Side-chain changes in a minibinder against a phage metallopeptidase domain-containing protein

The target is a phage metallopeptidase domain-containing protein from Bacillales.

Target sequence: MNLKKSVLNRLVSDMLLRSGSGVAVKLESRFPGGRLIGGKYGMDAHAVTMYTEVIQQQCLQLFGSLESVYDYFTVVFAHELGHAMDDELSVMIERLDAAEDERARTEIALQIEEKAWSYARGWLTEVDPSFISVIIEQSLAAYHEELAPVTA

Starting binder sequence: SKEEFLKGVEILKKLEDGDEDKVLQVIQVVGDSLNDAQKKIVFEKVNAIFDVFDEPEDNEEVQAKLEKAKQSLISFLEALAQ

Modelled complex:
Amino acid sequence: MNLKKSVLNRLVSDMLLRSGSGVAVKLESRFPGGRLIGGKYGMDAHAVTMYTEVIQQQCLQLFGSLESVYDYFTVVFAHELGHAMDDELSVMIERLDAAEDERARTEIALQIEEKAWSYARGWLTEVDPSFISVIIEQSLAAYHEELAPVTA
Amino acid sequence: SKEEFLKGVEILKKLEDGDEDKVLQVIQVVGDSLNDAQKKIVFEKVNAIFDVFDEPEDNEEVQAKLEKAKQSLISFLEALAQ
């Protein structure tokens, strides 16, 4: 099933208005190199790219159907807009690059992602909060696992 | 700002049927200058434009609907620029 571009344009318009963001928005099918990346904010271009086939794959994997795929797109897009509106992002990327230890890198990366989600939650007022929470938890799971105490 | 609202008006004057990119450009230009109530109004008027884009026909009635939807948003932005 292909996502309807007219519906996506309305969702993009809504989120751009809510965030006040001036980002350029690109819709593409797949992320280069085959990784399952649903959306990406590029700092240099000040642009968000959404990968619509990946969005469908992720929604299907996480929820077992495409019934909520437009809400899923909206949540992922809002997250990328969260990065776009984060005026500390460049400083945090410098800290991430300078970190010498993998745990420290994971902690900084988690903080970057949590801040983006904090912005996104503020804009996602018409999406079911439990739906949003499932997506956020899935997106942060690897960070939480790496930072969890050793149980040995 | 007044300048951003007027820039949005100029983009809208050039908007043709199906030109979704120009609609997004309007939002990108004016969005940061709008308060929450104004954002809701702009979104409703933008949706009226998208409703016209969704019509399958391209005839004089559809073109009239497009001009009406464009003018509704133009008038709102001009009022904000006062």
């Amino acid at each position: 099933m292909n996502l309807k571009k007219s519906v996506l344009n309305r969702l993009v318009s809504d989120m751009l208005l809510r965030s006040g963001s001036g980002v350029a928005v690109k819709l593409e099918s797949r992320f280069p190199g085959g990784r399952l990346i649903g959306g990406k904010y590029g700092m240099d271009a000040h642009a968000v790219t959404m990968y619509t086939e990946v969005i469908q794959q992720q929604c299907l994997q996480l929820f077992g159907s495409l019934e909520s795929v437009y809400d899923y797109f909206t949540v992922v897009f809002a997250h990328e807009l969260g990065h776009a509106m984060d005026d500390e992002l460049s400083v945090m990327i410098e800290r991430l690059d300078a970190a010498e230890d993998e745990r420290a890198r994971t902690e900084i990366a988690l903080q970057i992602e949590e801040k983006a989600w904090s912005y996104a939650r503020g804009w996602l007022t018409e999406v079911d909060p439990s739906f949003i929470s499932v997506i956020i938890e899935q997106s942060l799971a690897a960070y939480h696992e790496e930072l969890a105490p050793v149980t040995a | 700002s007044k300048e951003e609202f007027l820039k949005g008006v100029e983009i809208l004057k050039k908007l043709e049927d199906g030109d979704e990119d120009k609609v997004l450009q309007v939002i990108q230009v004016v969005g940061d200058s709008l308060n929450d109530a104004q954002k809701k109004i702009v979104f409703e008027k933008v949706n009226a434009i998208f409703d016209v884009f969704d019509e399958p026909e391209d005839n004089e009635e559809v073109q009239a609907k497009l001009e009406k939807a464009k003018q509704s948003l133009i008038s709102f932005l001009e009022a904000l620029a006062q």

All structures and binding outcomes described here are computed predictions, not laboratory measurements.

Trial 1 begins from the starting binder as the template, meaning the best design so far. L24Y in combination with a change at binder position 28, written L24->Y + Q28->W, is expected to weaken binding greatly. In the binder's second helix, L24 rests against target V12 and S13, while Q28 lies on target G22 and hydrogen-bonds to the backbone of V23. The variant cannot be placed reliably on the target. Two large rings may crowd this surface.

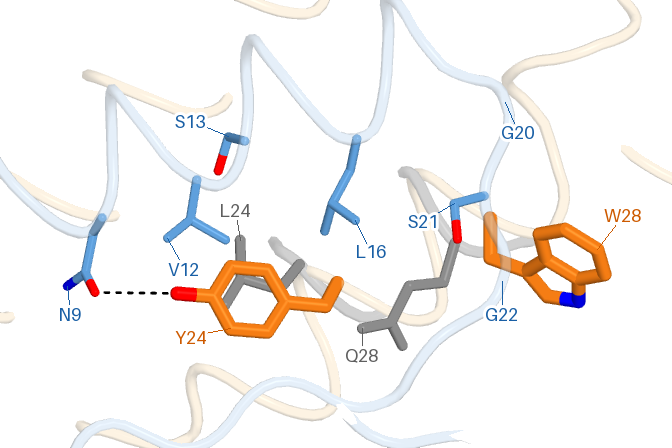
Binder changes L24->Y + Q28->W near target V12, S13 and G22, with old side chains gray, new ones orange and target residues blue. Only one of the repeated predictions is pictured each time, with dashes for its possible hydrogen bonds; the description keeps to bonds found in a majority of the models.

In trial 2, N47->Q + D54->G has much lower predicted affinity than the template. Both positions are in the binder's third helix, where N47 only brushes target R10 and D54 forms a salt bridge with it. Glycine removes that charge and tends to loosen helices, though without a trustworthy bound model this explanation is only an inference.

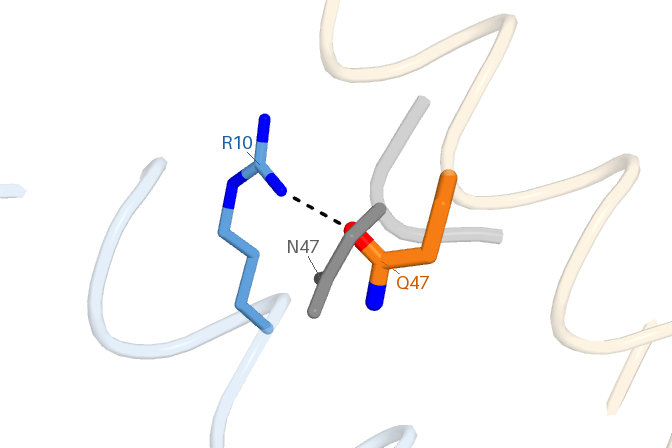
Binder change N47->Q beside target R10.

In trial 3, Q28->M + N47->W appears to compromise modelled binding severely. Methionine lacks the amide with which binder Q28 can hydrogen-bond to the target's V23 backbone, and tryptophan adds bulk near target R10. Either could be responsible, and no clear binding geometry emerges to distinguish them.

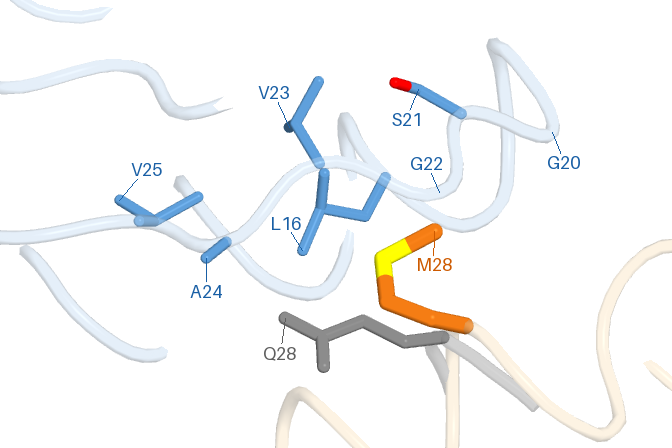
Binder change Q28->M near target G22, V23 and A24.

Swap in Q28->N + K39->H + V46->Y + D51->Y for trial 4, and the binder is predicted to bind far more weakly. The template's K39, in the third helix, hydrogen-bonds to the backbone of target L17 and R18, and its D51 pairs with target R10. Histidine has less reach than lysine, and tyrosine lacks aspartate's charge. Binder position 28 also shortens and 46 grows, and the resulting complex is too uncertain to apportion blame.

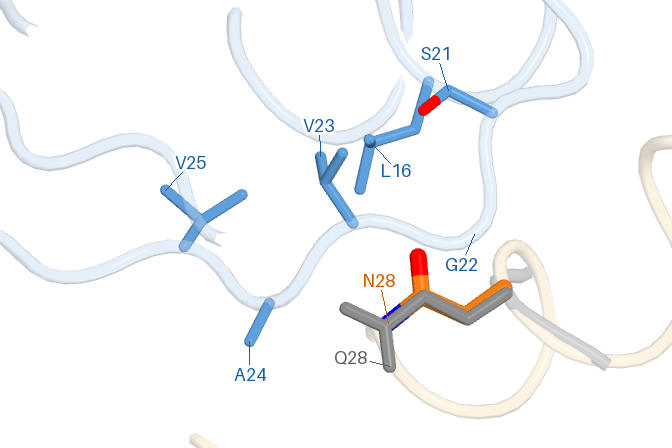
Binder change Q28->N, overlaid on the template's pose, near target G22 and V23.

In trial 5, D32->N + K39->R + V46->G + F50->S makes the binder's computed binding much worse. Binder F50 covers target N9 and R10, whereas binder D32 and V46 only graze target G20 and S13, respectively. Serine and glycine strip nonpolar bulk from the third helix, which may explain why the variant finds no dependable placement.

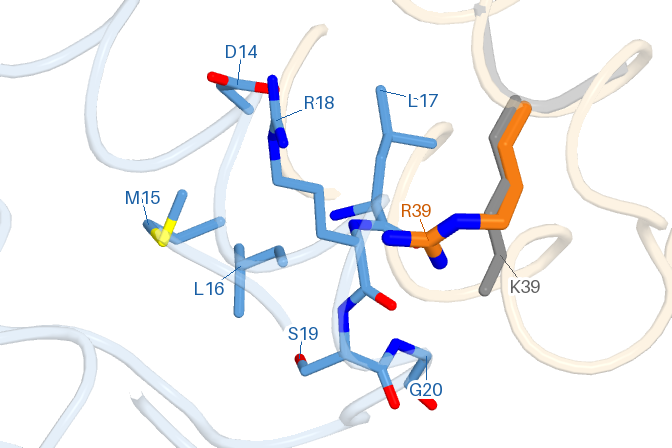
Binder change K39->R, overlaid on the template's pose, near target L17 and R18.

With I27->K + K39->R + V46->I + D51->N in trial 6, predicted association deteriorates sharply. Binder I27, in the second helix, nestles against target S13, L16 and L17. Lysine would bring charge to this largely nonpolar patch, while asparagine at binder position 51 gives up a salt bridge to target R10. Both are plausible costs, but the new contacts cannot be assigned.

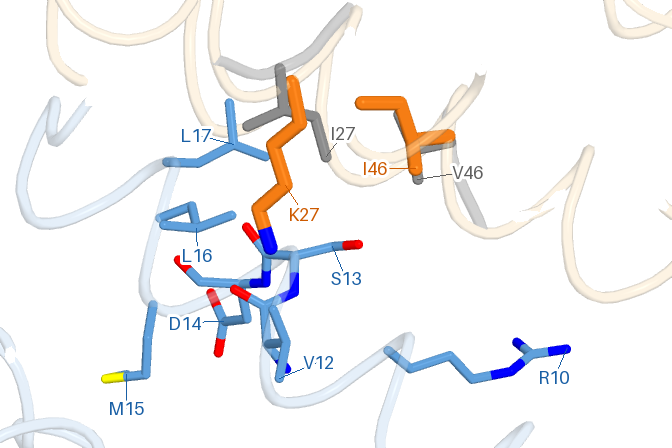
Binder changes I27->K + V46->I, overlaid on the template's pose, near target S13, L16 and L17.

In trial 7, N47->Q alone is expected to weaken binding. Glutamine keeps the amide and adds a methylene group. Binder N47 hardly meets target R10, and the variant's placement is uncertain, so the contacts do not explain the loss. The drop is smaller than in trial 2, suggesting that D54->G carries its own cost there.

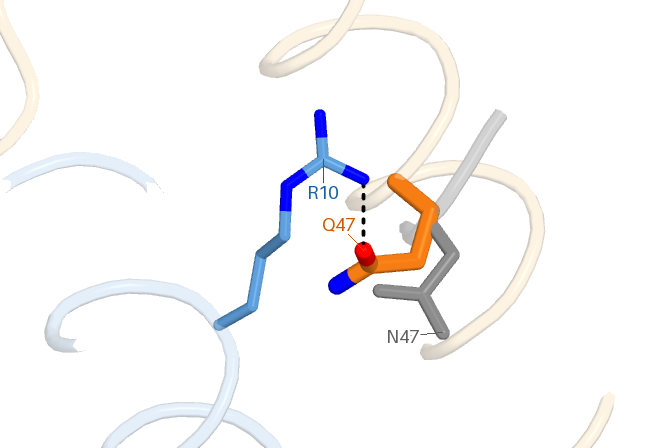
Binder change N47->Q next to target R10.

In trial 8, F43->L + F50->Y has much higher predicted affinity than the template. In the binder's third helix, L43 touches target S13, D14 and L17, just as phenylalanine does. Binder Y50 stays against target N9 and R10, adding a backbone hydrogen bond to R10 and a hydrogen bond to S13. Elsewhere, binder K39 loses its bond to the target's R18 backbone. Tyrosine plausibly suits this polar stretch by offering both a ring and a hydroxyl, but neither change is tested alone. Both enter the template.

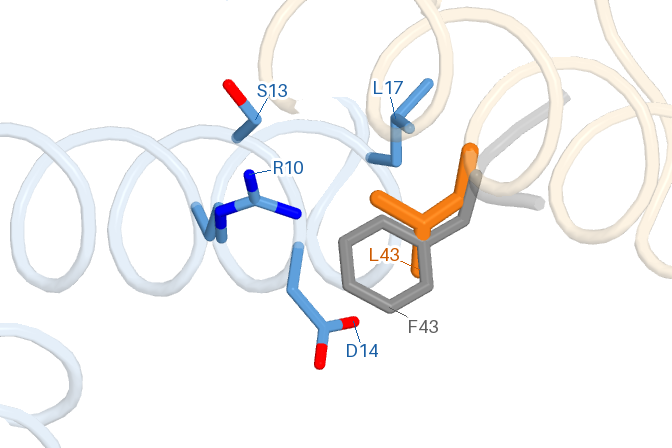
Binder change F43->L near target S13, D14 and L17.

In trial 9, L43->Q + Y50->D + D51->E + D54->Y appears to undermine computed binding badly. The binder loses its ring at position 50 and its aspartate at 54, which in this template hydrogen-bonds to target S6 as well as pairing with R10. Disturbing so many partners of target R10 is a likely cause, although no credible complex is available to check.

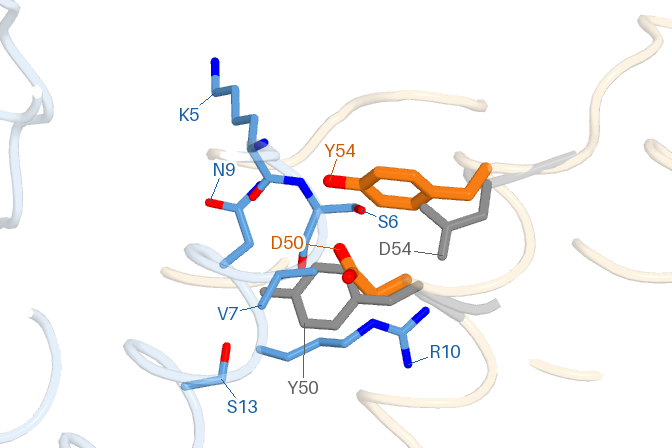
Binder changes Y50->D + D54->Y, overlaid on the template's pose, near target S6, R10 and S13.

Put in K14->E + L24->Q + I27->Q + D32->N for trial 10, and the result is a far weaker predicted binder with no well-defined docking. Binder K14, in the first helix, has no lasting target contact, and D32 has little. Suspicion therefore falls on binder L24 and I27, whose polar replacements would face the target's nonpolar V12, L16 and L17.

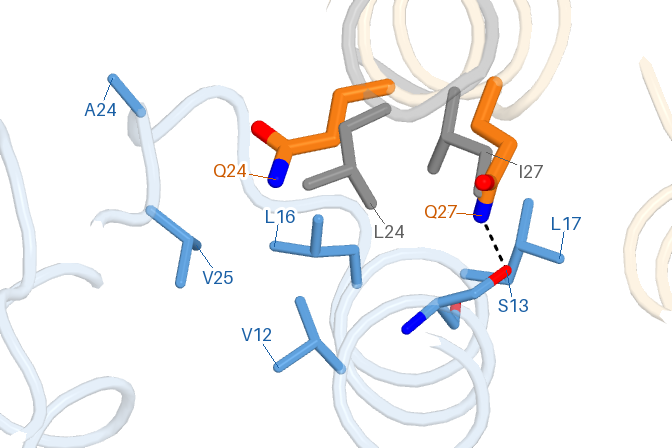
Binder changes L24->Q + I27->Q near target V12, S13, L16 and L17.

In trial 11, E20->D + I27->E makes the design bind much worse in the prediction. Binder E20, in the second helix, forms a salt bridge with target K5 and a hydrogen bond with N9, which the shorter aspartate may struggle to reach. Glutamate at binder position 27 would put charge beside target L16 and L17. The geometry is unresolved, but the outcome agrees with trials 6 and 10 in suggesting that this patch prefers a nonpolar partner.

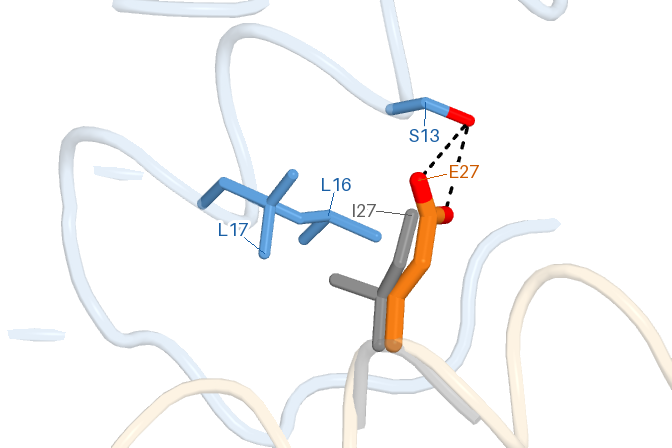
Binder change I27->E facing target S13, L16 and L17.

With D54->P in trial 12, modelled association deteriorates. The binder gives up its hydrogen bond to target S6 and this position's salt bridge to R10, and proline makes no persistent contact in return. Proline can also distort a helix, so the cost may be partly structural.

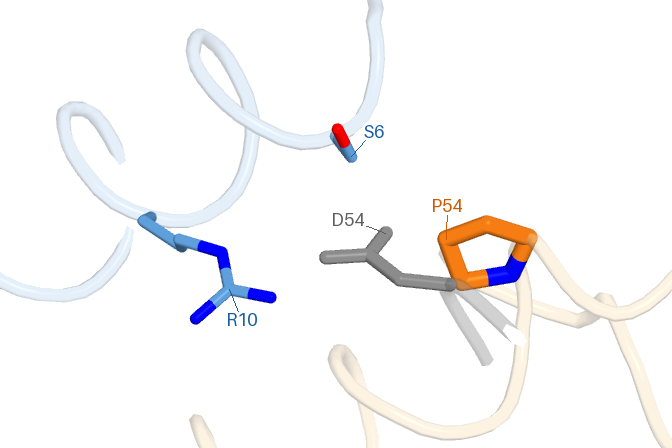
Binder change D54->P near target S6 and R10.

In trial 13, D54->L is expected to weaken binding. Leucine leans on target S6 but replaces neither the hydrogen bond to it nor the salt bridge to R10. Since leucine is comfortable in helices, losing aspartate's polar interactions is the simplest explanation that covers both this result and the proline one.

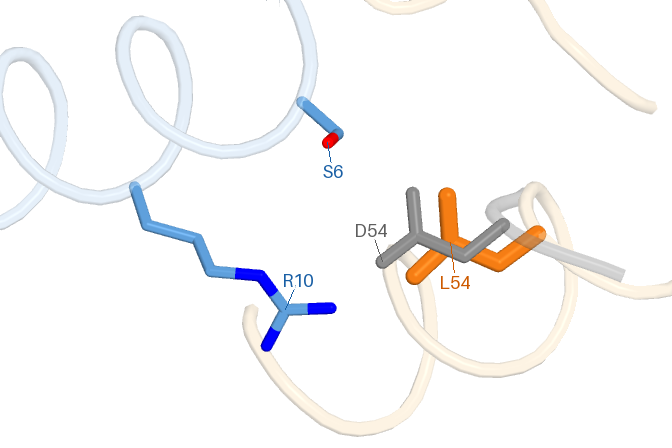
Binder change D54->L near target S6 and R10.

In trial 14, K39->E has much lower computed affinity than the template. Binder K39 lies along target L17 and hydrogen-bonds to its backbone, whereas glutamate only skims L17 and R18. A target helix ends here, and the exposed carbonyls at such an end generally welcome a positive hydrogen-bond donor. A carboxylate offers the opposite chemistry, which probably explains so large a loss from one change.

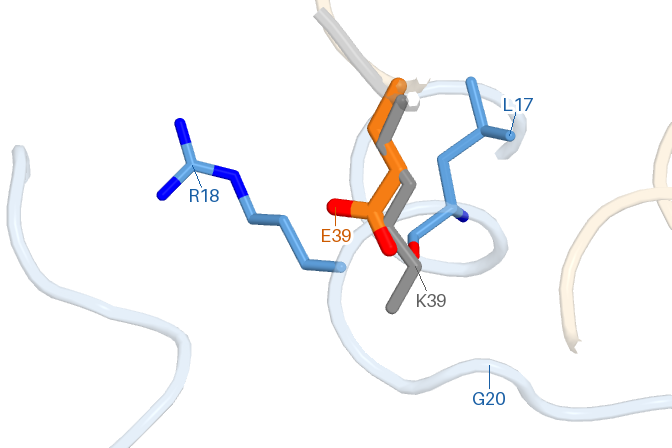
Binder change K39->E near target L17, R18 and G20.

In trial 15, L24->I + Y50->Q appears to compromise predicted binding. Binder I24 leaves target V12 and scarcely reaches L16. Binder Q50 keeps the hydrogen bonds to target R10 and S13 but no longer covers N9, and binder D54 loses its bond to target S6. This hints that close packing matters alongside hydrogen bonding, though the two changes cannot be separated.

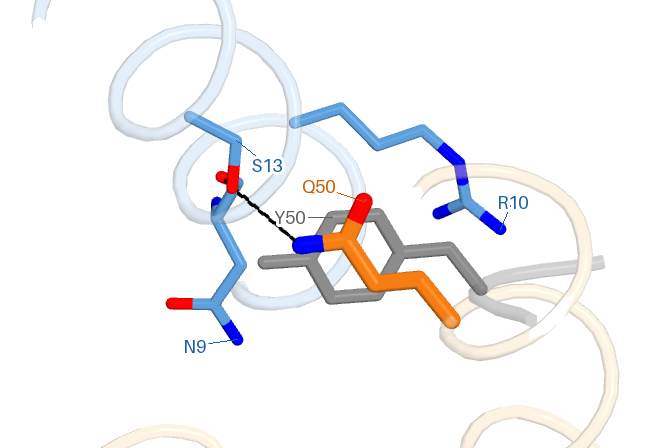
Binder change Y50->Q near target N9, R10 and S13.

Swap in E20->Q + Q28->E + D32->S + K39->M for trial 16, and the binder ends up far weaker by prediction. Glutamine at binder position 20 cannot form the salt bridge to target K5, and methionine at 39 cannot donate a side-chain hydrogen bond to the target's L17 backbone. The latter echoes trial 14, but the variant's position on the target remains unsettled and any of the changes could contribute.

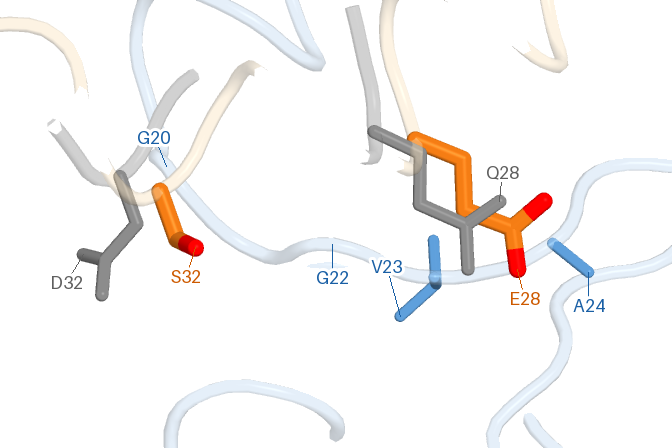
Binder changes Q28->E + D32->S near target G20, G22 and V23.

In trial 17, E20->Y makes the design bind much better in the model. Glutamate's salt bridge to target K5 and hydrogen bond to N9 give way to a ring lying across K5, S6 and N9. Binder L24 also regains contact with target S13. Broad packing may be worth more here than a charge pair that competes with water. Y20 joins the template.

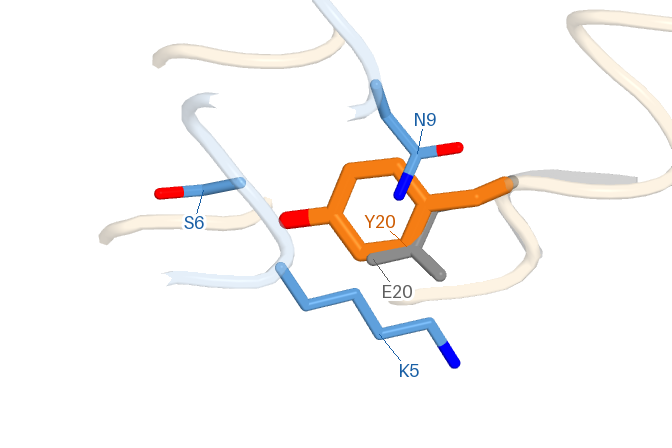
Binder change E20->Y beside target K5, S6 and N9.

With Y20->L + Q28->Y in trial 18, computed association worsens. Binder L20 reaches only target N9. Binder Y28 sits against target S21 and G22, giving up glutamine's packing and backbone hydrogen bond at V23. Binder N47 gains contact with target R10, but binder L24 and V42 lose their packing against target S13 and L17, respectively. Either reduced coverage or a poorer fit to the target loop could account for the decline.

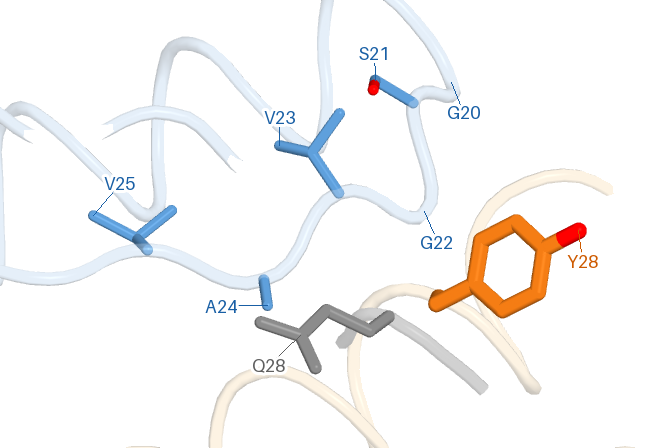
Binder change Q28->Y near target S21, G22 and V23.

In trial 19, D17->K + G31->V + D32->K + L43->K is expected to improve binding. In the second helix, binder V31 fills space against target L17, G20 and S21, where glycine only grazes G20. Binder K43 gives up leucine's contacts with target S13 and L17 and forms a salt bridge with D14, although it approaches the like charge of target R18. Binder K17, in a loop, still makes no stable contact, and K32 remains marginal. Binder Q28 and Y50 gain packing against target A24 and S13, respectively. The valine and the salt bridge are plausible contributors, but neither is isolated. All four changes are kept.

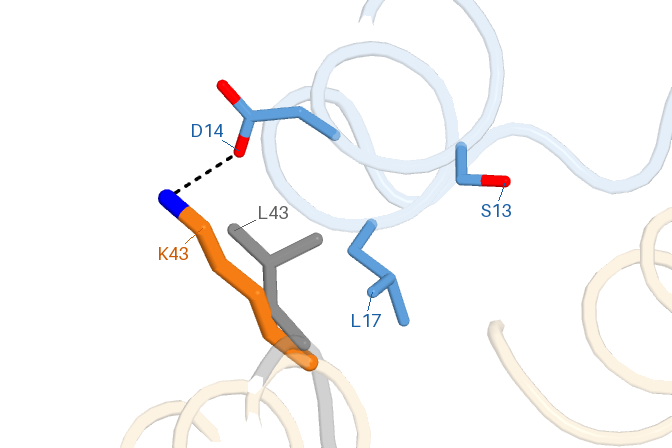
Binder change L43->K near target S13, D14 and L17.

The best design overall is the trial 19 variant, predicted to bind far better than the starting binder. It carries D17->K + E20->Y + G31->V + D32->K + F43->K + F50->Y.

Final binder sequence: SKEEFLKGVEILKKLEKGDYDKVLQVIQVVVKSLNDAQKKIVKEKVNAIYDVFDEPEDNEEVQAKLEKAKQSLISFLEALAQ

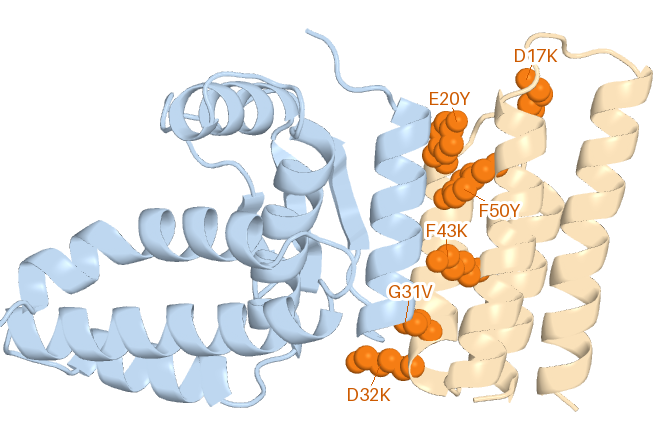
The whole final complex, with the target pale blue, the binder pale orange and side chains that differ from the start as orange spheres.

The predictions favor a binder whose second and third helices cover the target helix from K5 to R18 and the loop after it. On the binder's second helix, they favor tyrosine at 20 across target K5, S6 and N9, and nonpolar L24, I27 and V31 along target V12, L16 and L17. Binder Q28 fits against target G22 to A24.

On the binder's third helix, they favor K39 as a donor to the target's L17 backbone, with binder V42 against the same leucine. Binder position 43 accommodates either leucine for packing or lysine for pairing with target D14. Binder Y50 combines packing and hydrogen bonding across target N9, R10 and S13, while binder D51 and D54 supply negative charge for target R10.

Single changes argue most directly against glutamate at binder position 39, proline or leucine at 54, and glutamine at 47. Less directly, combined changes suggest avoiding polar or charged side chains at 27, bulky rings at 24 and 28, and loss of the rings at 20 and 50.